Interviewer: The target is crossover junction endodeoxyribonuclease RuvC from Candidatus Coproplasma.

Target sequence: MIILGIDPGLATMGYGVLEKKTNGDAVAVDYGVVLTPKDESLPVRLAMLEEGLNKVLNKFKPAEVAVEELFFSKNITTGIPVAHARGVILLTCIKFCGRLYEYTPMQIKQALTGYGRADKVQMMHVVTSLLHFSKIPRPDDAADALAVALCHAHTSRFGKLFGIG

Starting minibinder sequence: MLEEVFKKMLEIQGSDNEDDLAEVRLYAKHLKVAVVLLQAARDEEHLNDIEAHFIGRMRRYMPEEIARLLVETVEEVVEEVREERRRRRQ

Co-folded model of the target and the binder:
């Protein structure tokens, strides 16, 4: 089963594509980013984002899509562009695939590590280790999207031992 | 190290059926994550917090013999991290 994970963003949207095996393991298929130039207007950037996301959806044809939920603890005004991008992402995904899921940053952290005090660097190393990469995937937005996809892959088997799968 | 610990867990389990093998893989995954977090800990306080957290979970949720093996492994990794940090300050 193909799972698409998304790290929302206007300038940079991260995506990670996993295949969930029947034994519960997840294998990386691809990852990357969709970029929109900051010198374009918001409506044009949103159209570029939709177009880029549609290319990803048509290439990998995921059965399920997982998107990171927004969390605005400090910077509500800097979060508005991300909220616009997220709206386009959700709309584009639901029109393609009726199986759409959301996860908070804490849900992602708990699912991958079982340790709520893991920091960003530790999360990146965990993603690298769990997907058997030789080095941390770049850019950070793609690695974050892989974490979202891993969280979703593990959550269907979640709850019995350590919250990782 | 992790490959050796995995083999030892298989010996302790003594069974090759799919359910038992899946269980050992789950324990191995948890150890792997713990090691990654320990090696990337920011400072001594963070290192100690991770150690206590995972040792507690291993003892609570794993069979006693497997828990003992994994706890010993975690303690060894913690000491290796401390030694590495001492060398880097020189």
């Amino acid at each position: 089963m193909i799972i698409l994970g998304i790290d929302p963003g206007l300038a940079t949207m991260g995506y990670g594509v996993l295949e969930k095996k029947t034994n519960g393991d997840a294998v990386a298929v691809d990852y990357g980013v969709v970029l929109t130039p900051k010198d374009e207007s918001l409506p044009v950037r949103l159209a570029m984002l939709e177009e880029g996301l549609n290319k990803v959806l048509n290439k990998f044809k995921p059965a399920e899509v997982a998107v990171e939920e927004l969390f605005f603890s400090k910077n509500i005004t800097t979060g508005i562009p991300v909220a616009h991008a997220r709206g386009v992402i959700l709309l584009t995904c639901i029109k393609f695939c009726g199986r759409l899921y959301e996860y908070t940053p804490m849900q992602i952290k708990q699912a991958l590590t079982g340790y709520g005090r893991a920091d960003k660097v530790q999360m990146m190393h965990v993603v690298t280790s769990l997907l058997h990469f030789s080095k941390i995937p770049r850019p950070d937005d793609a690695a974050d999207a892989l974490a979202v996809a891993l969280c979703h892959a593990h959550t269907s088997r979640f709850g019995k031992l350590f919250g990782i799968g | 190290m992790l490959e050796e610990v995995f083999k030892k867990m298989l010996e302790i389990q003594g069974s090759d059926n799919e359910d038992d093998l899946a269980e050992v893989r789950l324990y191995a995954k948890h150890l792997k994550v713990a090691v990654v977090l320990l090696q990337a800990a920011r400072d001594e306080e963070h290192l100690n917090d991770i150690e206590a957290h995972f040792i507690g979970r291993m003892r609570r949720y794993m069979p006693e013999e497997i828990a003992r093996l994994l706890v010993e492994t975690v303690e060894e990794v913690v000491e290796e991290v401390r030694e590495e940090r001492r060398r880097r300050r020189q």

Designer: All structures and binding effects discussed here are computed, not measured.

Interviewer: The first mutant combines K29R and A40Q in the binder's second helix. K29 lies against the target's L130, and A40 against its Q122. What happens?

Designer: Predicted affinity is higher, so this becomes the parent sequence. R29 keeps L130 and hydrogen-bonds to the target's H154, while Q40 hydrogen-bonds to its H125. Longer reach probably helps, though either substitution could be responsible.

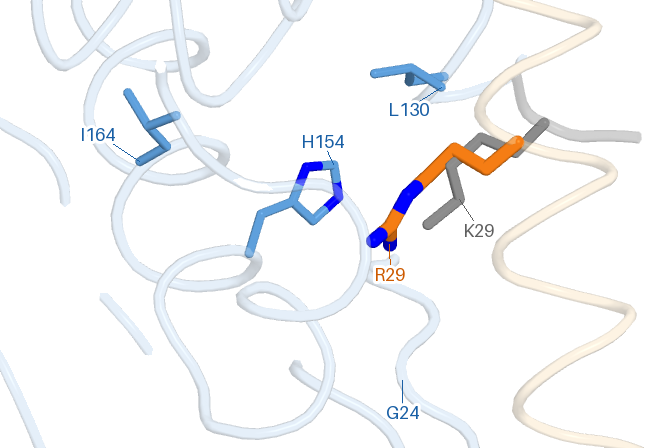
K29R near target L130 and H154, with the old side chain gray, the new one orange and target residues blue. In every panel, a dashed line is a polar contact in that particular model; the text goes by what most predictions agree on, which may be fewer bonds.

Interviewer: What about Q40Y, replacing that glutamine bonded to the target's H125?

Designer: It is predicted to be helpful, and Y40 joins the parent sequence. The hydrogen bond goes, but tyrosine still rests against H125. A broad ring may suit the histidine better than a flexible amide does.

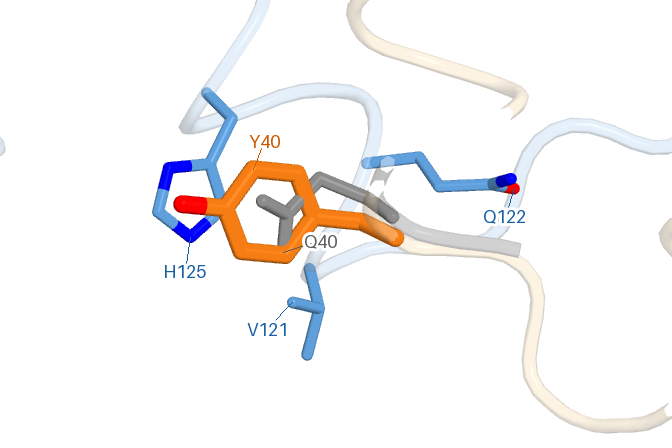
Q40Y with target V121, Q122 and H125.

Interviewer: Next come L26E and R57K. L26 touches the target's L161, while R57, in the binder's third helix, contacts target F162 and bonds to its backbone.

Designer: Predicted binding is essentially unchanged, and the parent sequence stays. E26 has no lasting partner, and K57 bonds to the target's G114 backbone instead. The original contacts seem dispensable.

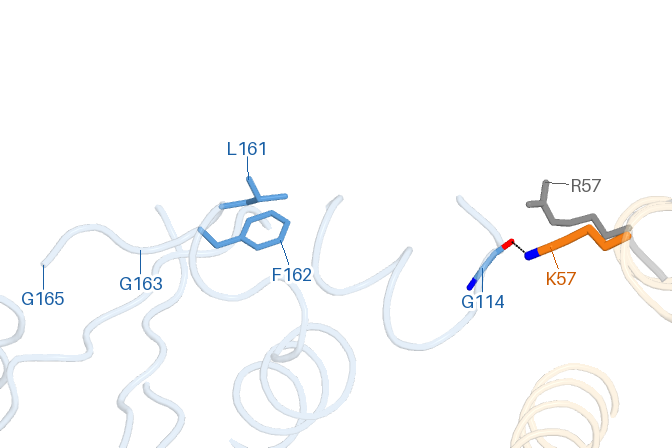
R57K with target G114, L161 and F162.

Interviewer: And Y40A with H46E? Y40 meets the target's H125. H46, in the third helix, lies against target Y115 and hydrogen-bonds to the R117 backbone.

Designer: Predicted affinity is much lower. A40 still touches H125, with less surface to offer. E46 bonds to the target's Q122 but gives up both histidine contacts and puts a negative charge near its D119. Repulsion and the missing ring could both contribute.

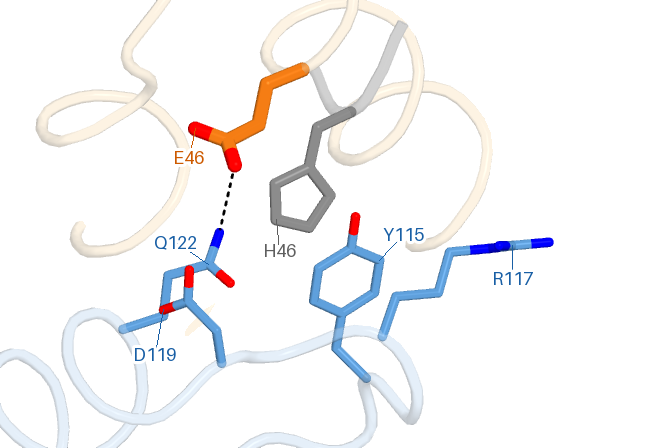
H46E with target Y115, R117, D119 and Q122.

Interviewer: How about R57P with Y61A, both in the third helix? R57 contacts the target's F162, and Y61 only grazes its L161.

Designer: The pair is predicted to be very harmful. Neither new residue keeps a steady hold on the target. Since lysine is tolerated at 57, I suspect proline, which lacks a backbone amide hydrogen and tends to disrupt helices.

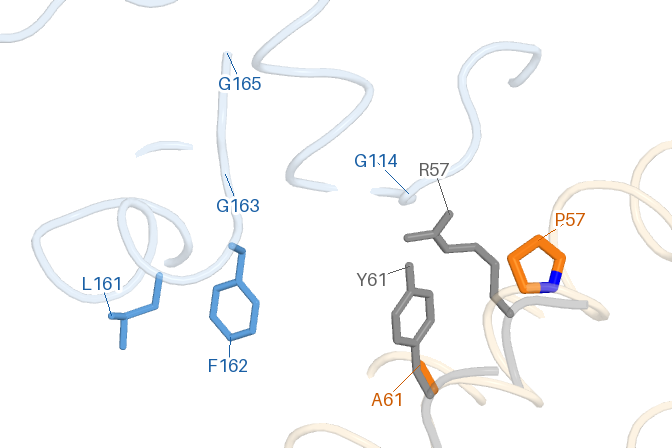
R57P and Y61A with target G114, L161 and F162.

Interviewer: A41L alters the loop between the binder's second and third helices, where alanine just brushes the target's Q122.

Designer: Predicted binding is sharply reduced. Leucine makes the same faint contact, but the binder's H46 loses the target's Y115 and R117. The added bulk may shift the loop and the start of the third helix.

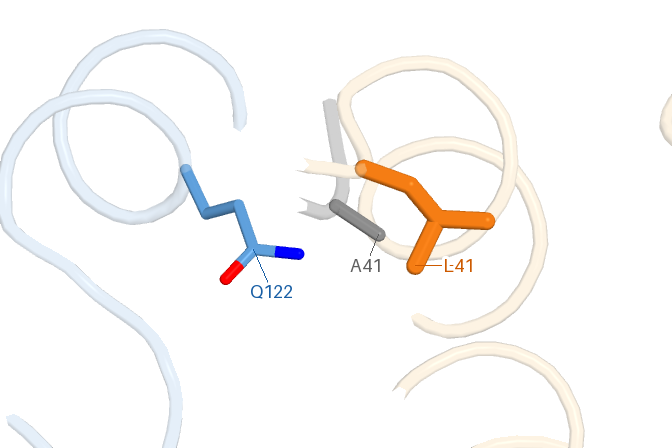
A41L beside target Q122.

Interviewer: In the same loop, R42 forms a salt bridge with the target's D119. What does R42K do?

Designer: It is predicted to be harmless, with no gain, so R42 stays. Lysine keeps the positive charge but hardly reaches D119, suggesting that a close salt bridge is optional here.

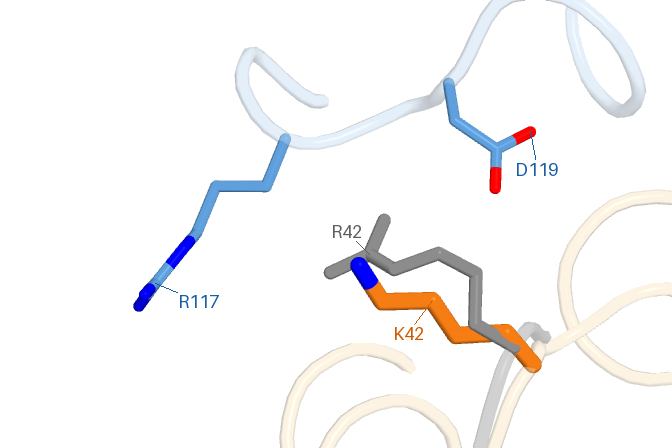
R42K with target R117 and D119.

Interviewer: Consider L37F with F54Y. L37, in the second helix, nestles against the target's T113, Y115 and Q122, and its backbone bonds to Q122. F54, in the third, also meets Y115.

Designer: Predicted affinity is far lower, and the binder's placement is too uncertain to read contacts. Phenylalanine may overfill the leucine's space, or the added hydroxyl at 54 may fit poorly.

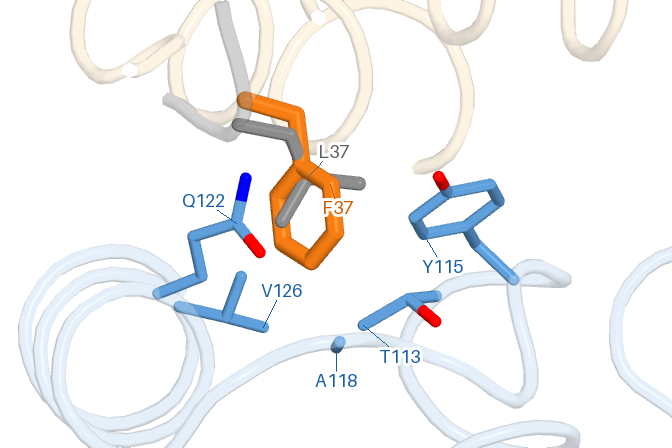
L37F with target T113, Y115, Q122 and V126.

Interviewer: What of K32R with D49I? K32, in the second helix, bonds to the target's S129 backbone. D49, in the third, hydrogen-bonds to target Y115 and forms a salt bridge with R117.

Designer: Predicted binding is greatly reduced. R32 still bonds to S129, but I49 only leans on Y115, and the binder's H46 again loses its contacts. Isoleucine cannot replace aspartate's polar interactions, a plausible cause, although K32R may contribute.

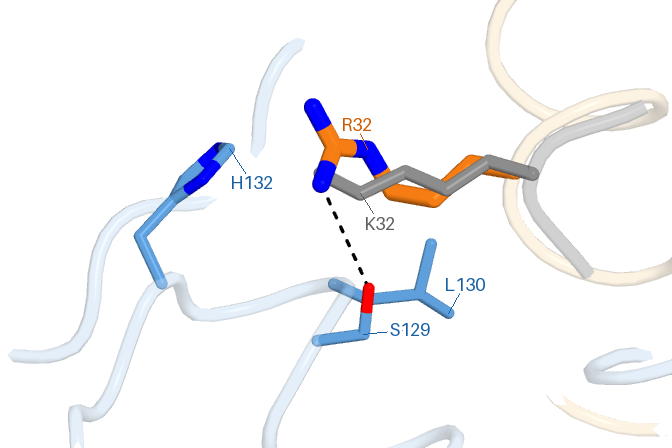
K32R with target S129, L130 and H132.

Interviewer: And R57Q alone, replacing the arginine against the target's F162?

Designer: Predicted affinity is about the same, so the parent sequence stands. Glutamine only skims the target's G114 and F162. Apparently this position needs neither a positive charge nor a backbone partner on the target.

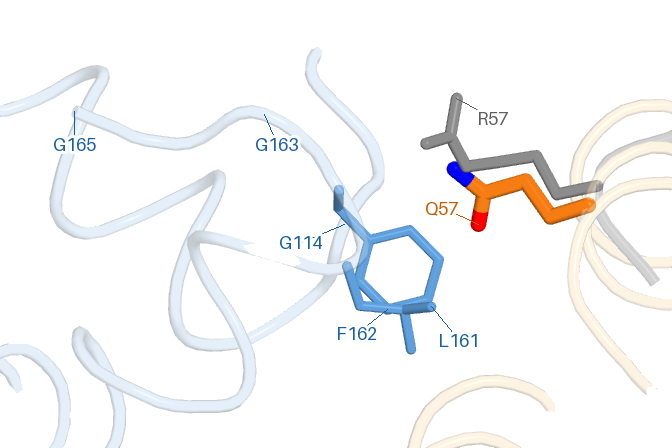
R57Q with target G114, L161 and F162.

Interviewer: Now L37F is paired with Y61W. The leucine sits among the target's T113, Y115 and Q122, and the tyrosine lightly touches its L161.

Designer: This too is predicted to be severely harmful, with no reliable binding arrangement. Both mutants containing F37 fare badly, which points toward crowding there, though neither isolates it.

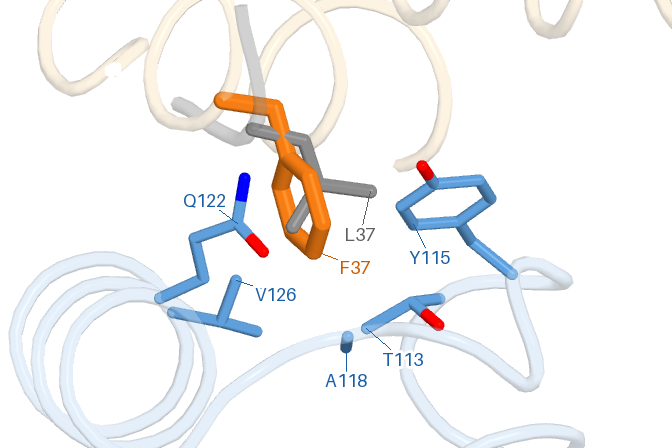
L37F with target T113, Y115, A118 and Q122.

Interviewer: What about V36H with L37Q? V36 contacts the target's H125 and V126, next to L37 against its T113, Y115 and Q122.

Designer: Predicted affinity is much lower, and again the complex is uncertain. Burying polar groups costs them their bonds to water, so replacing these neighboring hydrophobic side chains may spoil the center of the interface.

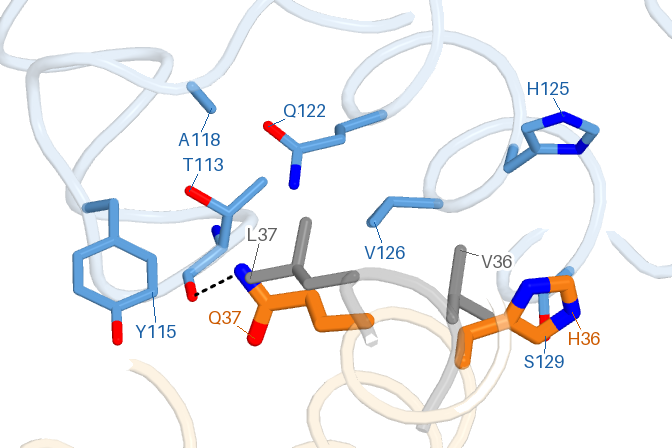
L37Q and V36H with target T113, Y115, Q122, H125 and V126.

Interviewer: Then H30F with Y40F, both in the second helix? H30 touches the target's F162, and Y40 its H125.

Designer: Predicted binding is effectively unchanged, so neither is kept. F40 still meets H125, suggesting that the ring matters more than the hydroxyl. F30 touches the target's L161 and F162, and the binder's R57 and Y61 gain contacts nearby, without evident benefit.

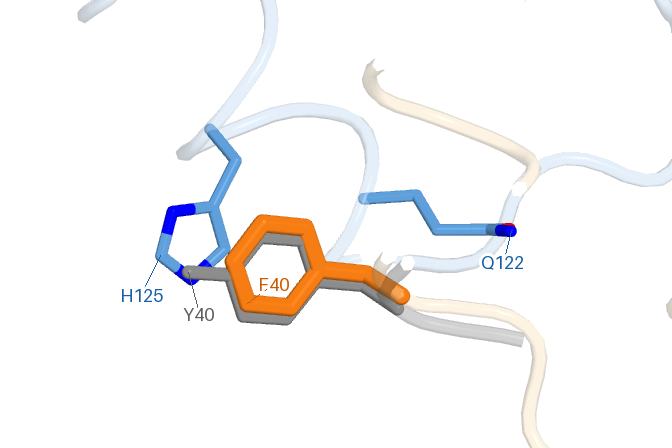
Y40F with target Q122 and H125.

Interviewer: Another mutant combines K32Q and Y61A. K32 rests against the target's S129 and bonds to its backbone, while Y61 grazes its L161.

Designer: Predicted binding is improved, and both enter the parent sequence. Q32 hydrogen-bonds to the backbone and side chain of S129, while A61 has no stable contact. An amide can both donate and accept hydrogen bonds, which may explain the gain, but Y61A could share the credit. Its presence here also strengthens the suspicion against proline at 57.

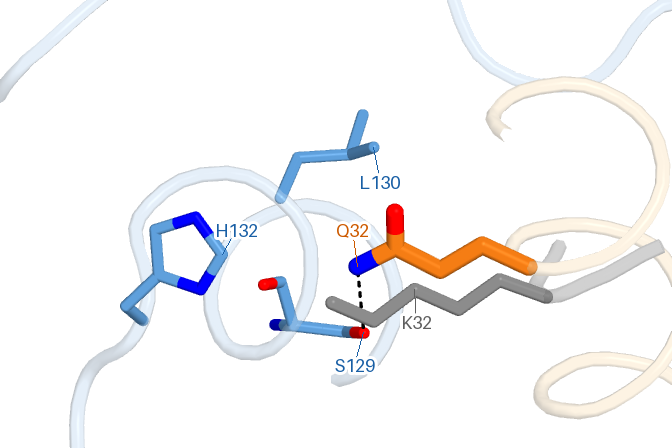
K32Q with target S129, L130 and H132.

Interviewer: How do L37T and R57T fare? L37 contacts the target's T113, Y115 and Q122, and R57 now only brushes its G114.

Designer: Predicted affinity is lower. T37 keeps Y115 and Q122 but loses T113, and T57 has no regular partner. The smaller residue probably underfills the space at 37, though threonine is also a weaker helix former at both positions.

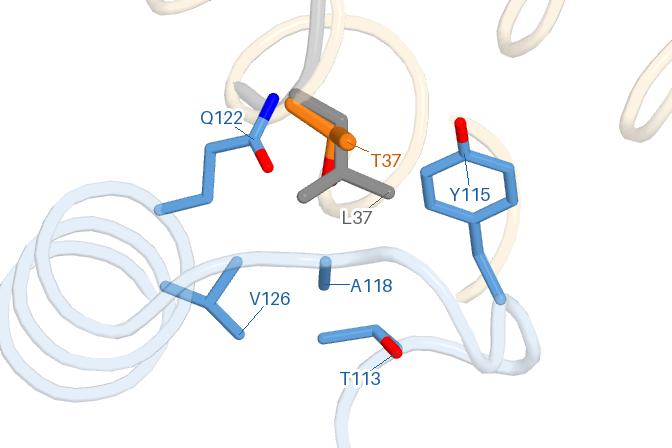
L37T with target T113, Y115, Q122 and V126.

Interviewer: And Q32Y, replacing the glutamine bonded to the target's S129?

Designer: That is predicted to be very harmful. Tyrosine finds no steady contact, and the binder's V33 loses the target's L130. A rigid ring seems unable to place a bonding group where glutamine or lysine can.

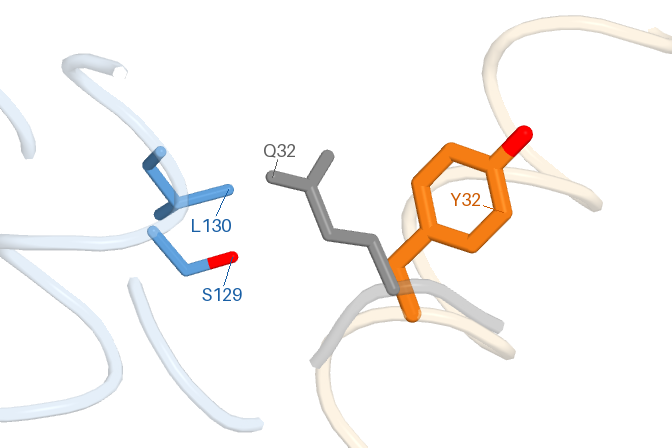
Q32Y with target S129 and L130.

Interviewer: Which design comes out best overall?

Designer: The parent sequence carrying K29R, K32Q, A40Y and Y61A. Its predicted affinity is far higher than the starting design's, and its interface is modelled confidently.

Final sequence: MLEEVFKKMLEIQGSDNEDDLAEVRLYARHLQVAVVLLQYARDEEHLNDIEAHFIGRMRRAMPEEIARLLVETVEEVVEEVREERRRRRQ

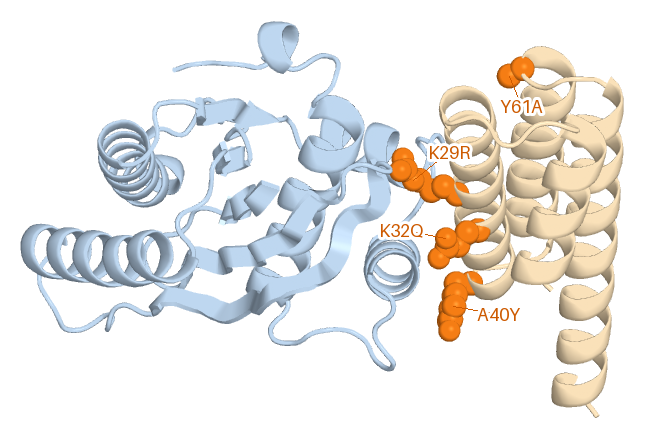
The whole final complex, with the target pale blue, the binder pale orange and side chains that differ from the start as orange spheres.

Interviewer: What does this target want from a binder?

Designer: The predictions favor a hydrophobic center on the second helix, with V33, V36 and L37 covering the target's T113, Y115, H125 and V126. Leucine looks the right size at 37, although every replacement there comes with another substitution. Around that center they favor an aromatic ring at 40 against target H125, glutamine at 32 bonding to target S129, and arginine at 29 reaching target L130 and H154.

On the third helix, H46, D49, I50, H53 and F54 surround the target's Y115, with H46 and D49 also holding its R117. Binder positions 26, 30, 42 and 57 appear more forgiving, and 61 can be small. The predictions argue against bulk at 41, tyrosine at 32 and, less directly, proline at 57, large or polar replacements at 36 and 37, a negative charge at 46 near the target's D119, and losing the aspartate at 49.